# Side-chain requirements of a minibinder against shikimate kinase

The site considered here, on shikimate kinase from Hyphomicrobiales, poses a problem of mixed chemistry. Its helices expose small and aliphatic side chains among arginines, lysine and acidic residues, so a binder must cover nonpolar surface while leaving nearby charges either paired or solvated.

The target sequence is: MENVLIYLVGFAGTGKLTIARALAEATSAKVVDNQWINNPIFGLLDHDRLTPYPEGVWRQIDKVREAVLETVATLGAPHASYIFTHEGFEDDASDRQIYEAIRETAQRRKARFLPVRLLCNEDEIAKRVVSPERALRLKSMDPERSRNAVRNSTVLKPNHENELTLDISDKQPADVVVLILEQVAHCKT

The starting minibinder, of 63 residues, is: LEIKIDFIVPVPNVDGDSYNPDPYDSFSYVVQYSYEDDDGEEVIKYRVFHFERDDDGIPHLIN

Predicted starting complex, target first:
Amino acid sequence: MENVLIYLVGFAGTGKLTIARALAEATSAKVVDNQWINNPIFGLLDHDRLTPYPEGVWRQIDKVREAVLETVATLGAPHASYIFTHEGFEDDASDRQIYEAIRETAQRRKARFLPVRLLCNEDEIAKRVVSPERALRLKSMDPERSRNAVRNSTVLKPNHENELTLDISDKQPADVVVLILEQVAHCKT
Amino acid sequence: LEIKIDFIVPVPNVDGDSYNPDPYDSFSYVVQYSYEDDDGEEVIKYRVFHFERDDDGIPHLIN
């Protein structure tokens, strides 16, 4: 697998990072976790995770993302592959802009682009989101927030020709990894 | 028929920090293997192995 950009989008609790890390190990791709992009800024702040961040925080995070995407587009090795993760909502304009910037990065690389939507029912996602590992990464662990996302929102829709949509409610992360690897073989630039 | 093991990758069943499955109660491996068919074409296949540890910490295949 060379010069492939995979975009994993789903609500908190869908195992995006677990799947991304396994794909990276299998293919030598590099993981670009969205929380990893946020953390250089979040790590400088005292925050209780209960109140919204000030508006200026997101502007600083956007500058970090811009530098990361420019690095991938212009400095990354021509054969390198990348796996992006995103908790993206269809009705959120900022999430749309993040998706478009990632898609444009793939175009600038002339990479095969595979957007993957990960769907999970509300009962299953509530079970999955409660883990000690998520707390160590400053991730959401609120099962009612994840239920509400599934109930009242839609995972971002790339509407891309290569798009793969997976309901993972009855799947282990390893099963999802295989389905993604199989889809990569069918992707066109 | 000669098969080649292309890779074996551990996958934890939780959102973990590590690709090492040994600290988890439930984990899996993804195996990619390949062979040449009767027409000389490369065929790529996947196999997943699911494991659960018992109360003594011994992993068992549960597929």

Initially, the binder's strands lay F7, V9 and V11 along the target helix bearing A22 and A26, and V30 and Y46 against the helix bearing V178. A binder loop presents D15 and D17 to basic target residues. All structures and binding effects described here are computed, and none has been measured. Each step makes one or more replacements in the template, meaning the best design so far.

## 1. F7I

The F7I variant is predicted to bind far worse than the template and is dropped. Binder F7, on the first strand, rests against target A26, whereas the variant has no reliable pose. A β-branched side chain may be unable to cover the flat surface that suits a ring.

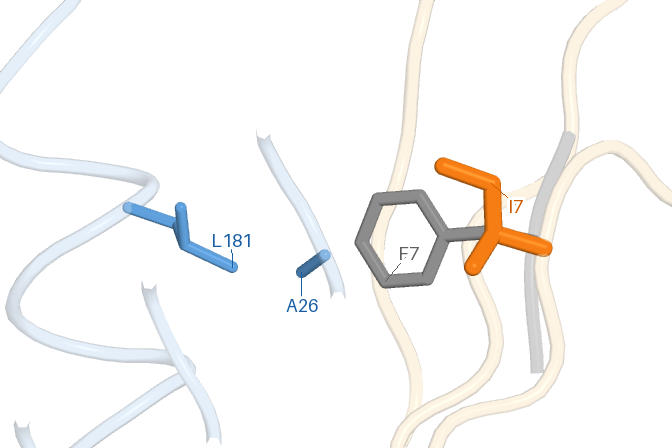
F7I beside target A26 and L181, with the old side chain in gray, the new one in orange and target residues in blue. The close-ups each come from a single predicted structure, whose polar contacts are dashed; the text follows the consensus of the predictions, so the two can differ.

## 2. D17Y+Y46T

Carrying D17Y+Y46T, the binder is expected to bind far worse and cannot be placed with confidence. In the template, loop residue D17 forms a salt bridge with target R137, and Y46, on the third strand, covers target V178, L181 and E182. Losing either the charge or the broad aromatic surface could be responsible.

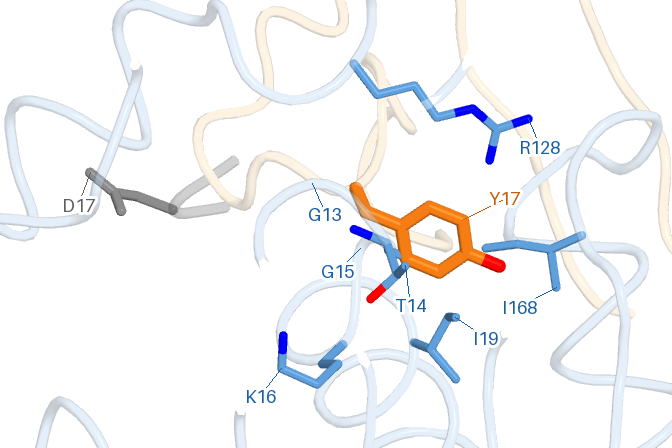
D17Y, with the variant overlaid on the template's pose, near target G13, K16 and R128.

## 3. D15I

The predicted binding call for D15I is essentially no change, and the template is retained. This loop aspartate hydrogen-bonds to target T18 and pairs with R134, R137 and K139, while isoleucine instead lies against target G15 and R128. The new packing may offset the lost salt bridges, which are often worth little when exposed to water.

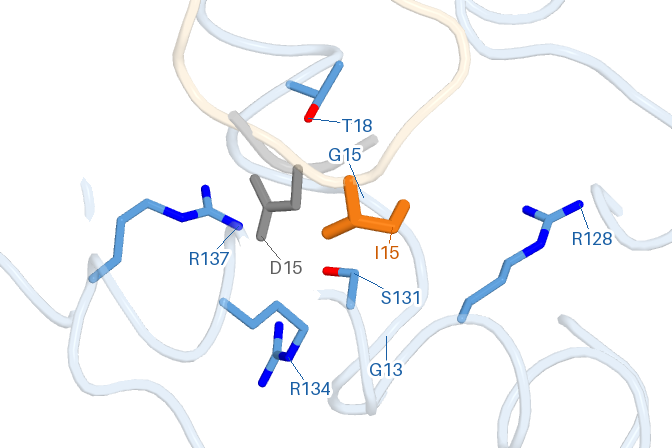
D15I among target G15, T18, R128, R134 and R137.

## 4. Y19E+Y46V

The computed effect of Y19E+Y46V on binding is strongly detrimental, and no dependable pose emerges. Binder Y19, in the loop, lies against target R21 and E25 and hydrogen-bonds to the R21 backbone. Glutamate gives up that ring, while valine probably covers less of the target helix than Y46 does. The two effects cannot be separated here.

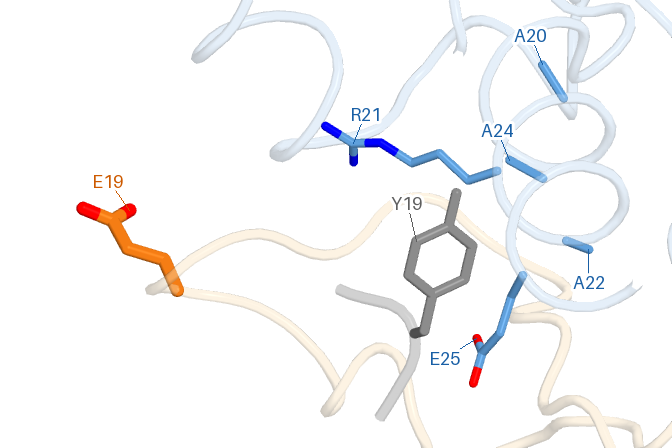
Y19E, superposed on the template's pose, near target R21 and E25.

## 5. F7L+D17E

The F7L+D17E variant is discarded, as its modelled binding is worse. Binder L7 still meets target A26, but E17 pairs with target R21 in place of R137. New contacts from binder N13 to target Q172 and from binder V48 to target V178 apparently fail to compensate for the lost ring, the redirected salt bridge, or both.

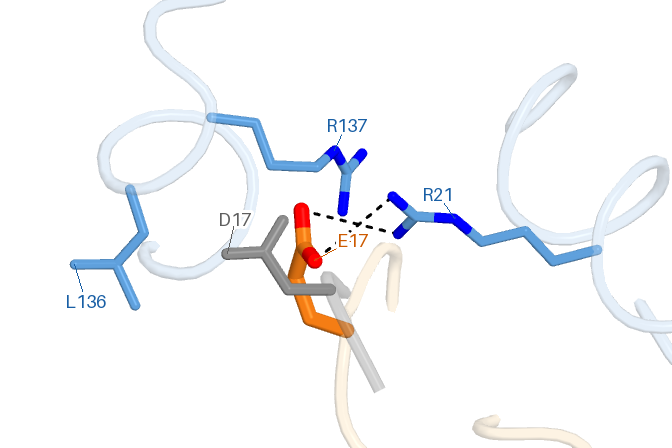
D17E with target R21, L136 and R137.

## 6. Y19D+Y46D

With Y19D+Y46D, the binder is predicted to bind far worse, and its placement is uncertain. Both tyrosines give way to short carboxylates, one formerly facing target R21 and E25, the other V178, L181 and E182. An acid at binder position 46 would plausibly be costly to bury against aliphatic residues beside a glutamate.

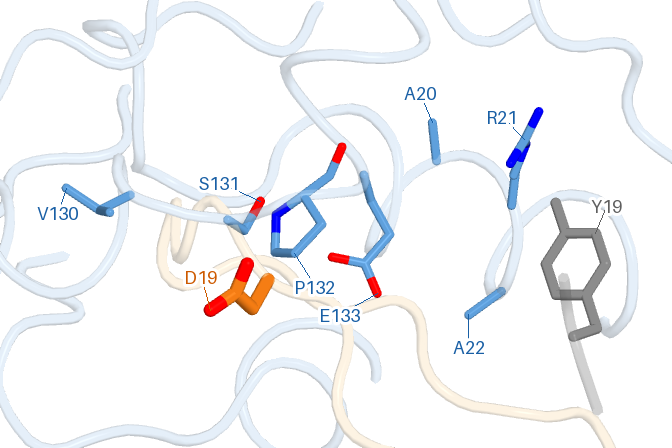
Y19D, overlaid on the template's pose, with target R21, S131 and E133.

## 7. V14A+P23T

For V14A+P23T, the prediction is a gain in binding, and the variant becomes the template. Binder V14 makes a backbone hydrogen bond to target T18, whereas A14 sits against target E133, and neighbouring N13 gains contact with target Q172. Binder position 23 has no persistent target contact before or after. Either loop replacement might let the backbone settle more favorably, but neither is tested alone.

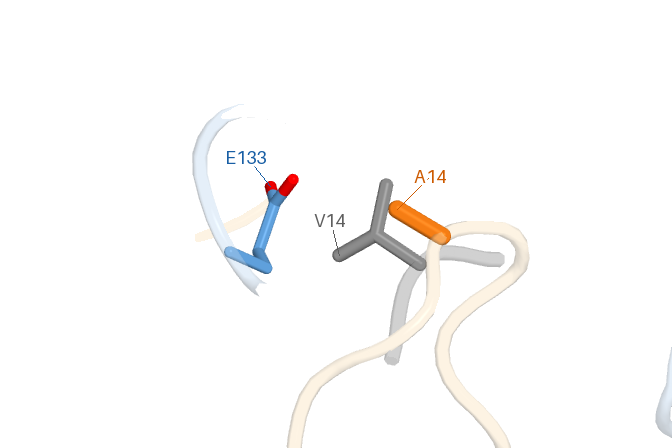
V14A beside target E133.

## 8. P12E+D17H

The expected effect of P12E+D17H on binding is severely detrimental. Binder P12, on the first strand, contacts target T18, while E12 brings a negative charge close to target E133. Position 17 only grazes the target as either residue, and binder N13 loses contact with target P173. Repulsion and the loss of proline's rigidity are plausible causes, although the histidine may contribute.

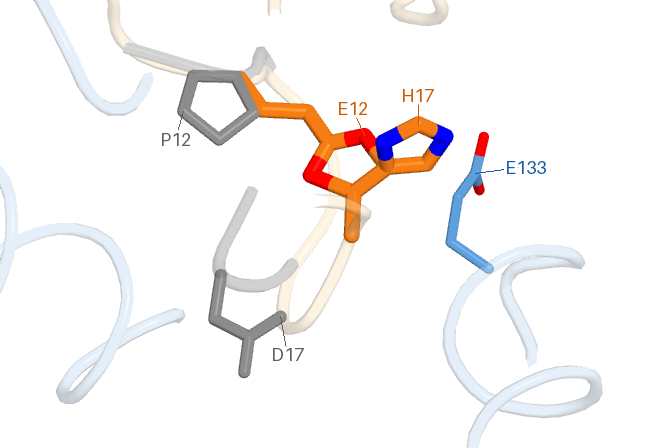
P12E and D17H near target E133, with the old binder overlaid on the new pose.

## 9. S28V

The S28V variant is rejected, with far weaker predicted binding and no trustworthy pose. Binder S28, on the second strand, only brushes target A174, so its contacts do not explain a loss this large. There may be too little room for a branched side chain.

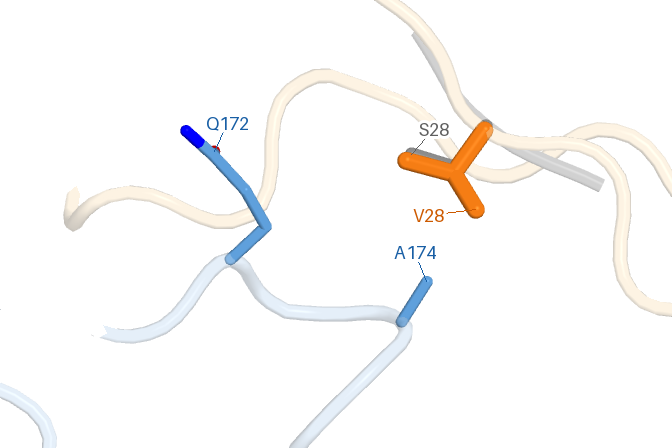
S28V, superposed on the template's pose, beside target Q172 and A174.

## 10. V11I+Y46T

Carrying V11I+Y46T, the binder is computed to bind far worse and finds no well-defined position. Binder V11 fits between target A22, P173 and A174, where an extra carbon may crowd the junction of the helices. Threonine also removes the Y46 ring from target V178 and L181, as in step 2, so isoleucine need not be the cause.

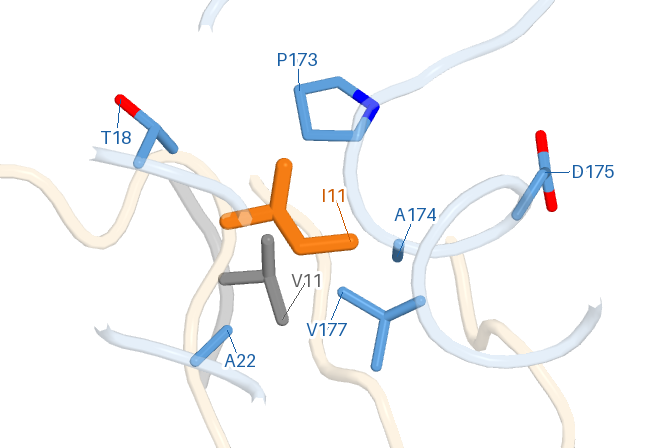
V11I, overlaid on the template's pose, among target A22, P173 and A174.

## 11. Y19D

The predicted call for Y19D alone is a gain in binding, and the replacement is carried forward. In this template binder Y19 leans on target R21, while D19 lies near the like charge of target E25, so the contacts do not explain the improvement. The result does suggest that Y46D drives the loss in step 6, although the template has since changed.

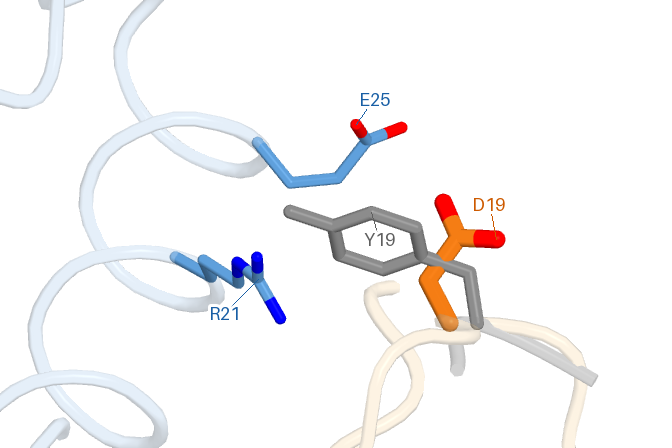
Y19D with target R21 and E25.

## 12. V30L+Y46V

The modelled effect of V30L+Y46V on binding is highly unfavorable, leaving no credible pose. Binder V30, on the second strand, meets target A174 and V178, and Y46 shares the latter contact. Enlarging one side chain while shrinking the other probably spoils the fit of the sheet against this helix.

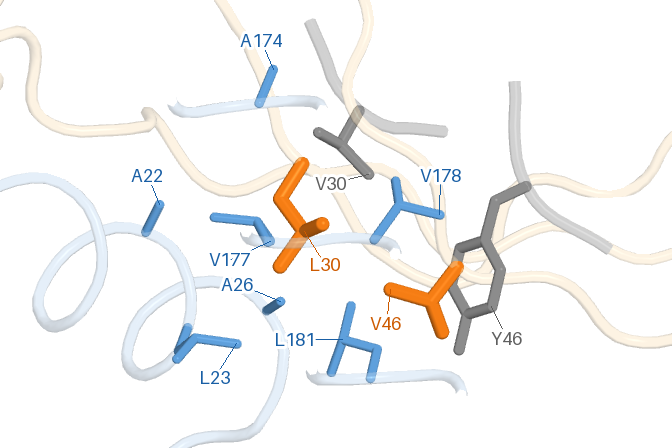
V30L and Y46V, superposed on the template's pose, facing target A174, V178 and L181.

## 13. D15N+Y46E

The D15N+Y46E variant is predicted to bind worse and is set aside. Binder D15 hydrogen-bonds to target T18 and pairs with R134, whereas N15 holds no lasting contact. The binder also adopts a different pose, in which E46 meets target P52, Y53 and W58 and hydrogen-bonds to the Y53 backbone. This move is consistent with an acid being ill-suited to the patch around target V178.

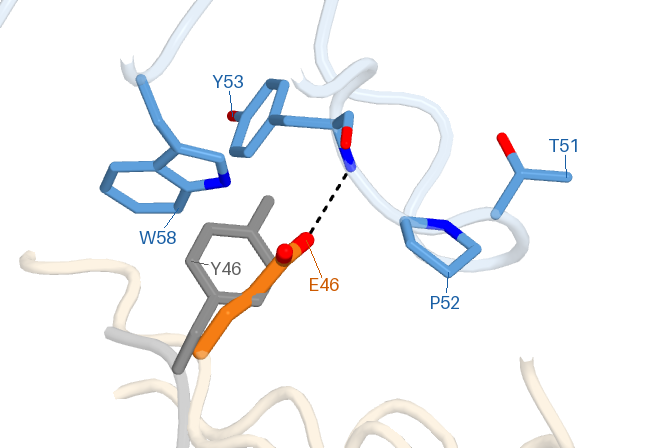
Y46E near target P52, Y53 and W58, with the old binder overlaid on the new pose.

## 14. G16D+Y46T

With G16D+Y46T, the binder is expected to bind far worse than the template. The backbone of loop residue G16 hydrogen-bonds to target R21 and R137; that of D16 bonds to T18 instead, with its carboxylate near target E133. Binder T46 keeps target V178 but no longer reaches L181 or E182, and binder H50 loses target Q172. Binder F7, D15 and D17 gain contacts with target L181, G15 and K139, respectively, but repulsion and reduced packing seem to outweigh them.

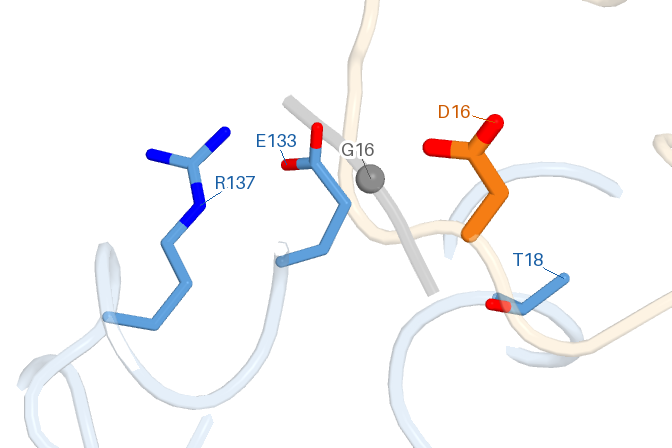
G16D with target T18, E133 and R137.

## 15. V9L+N13W

The computed call for V9L+N13W is a gain in binding, and both replacements are kept. On the first strand, L9 retains target A22 and E25 but gives up A26. In the loop, W13 retains target Q172 but gives up P173, and binder V48 gains contact with target A174. The larger side chains may seat the sheet more snugly, though neither can be credited individually.

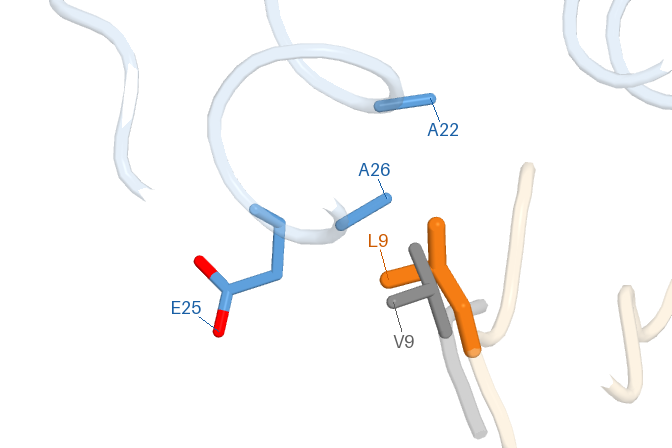
V9L against target A22, E25 and A26.

## The resulting design and the demands of the site

The best design carries V9L+N13W+V14A+Y19D+P23T and is predicted to bind far better than the starting design, through a confidently modelled interface.

Its sequence is: LEIKIDFILPVPWADGDSDNPDTYDSFSYVVQYSYEDDDGEEVIKYRVFHFERDDDGIPHLIN

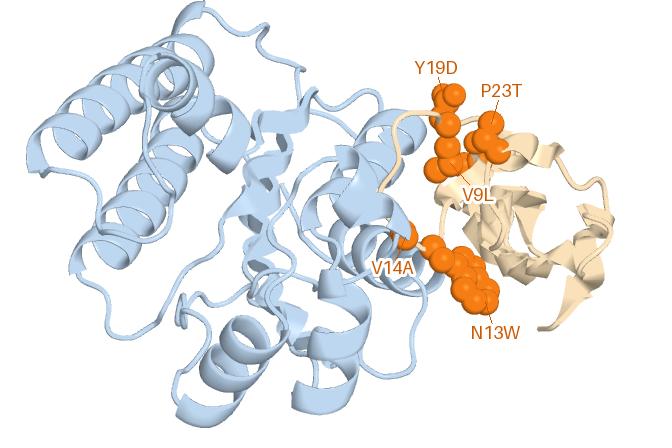
The whole final complex, with the target in pale blue, the binder in pale orange and side chains that differ from the start as orange spheres.

The predictions favor a nonpolar sheet face spanning the target helices that bear A22 and V178. On the binder, this means an aromatic ring at position 7 over target A26, aliphatic residues at 9, 11, 30 and 48, and tyrosine at 46 across target V178, L181 and E182. Every variant lacking Y46 fares worse, although each also carries a second replacement. At the polar margin, the favored design pairs binder D15 and D17 with target K139 and R137, and hydrogen-bonds binder H50 to target D175. The charge at position 15 appears dispensable, and H50 is untested.

In the binder's loop, the predictions prefer aspartate to tyrosine at 19, and favor A14 together with T23, and W13 together with strand residue L9. They argue against isoleucine at 7, valine at 28, and small or acidic side chains at 46. On the weaker evidence of paired replacements, they also discourage added bulk at 11 and 30, the loss of D17, and acids at 12 or 16, which approach target E133.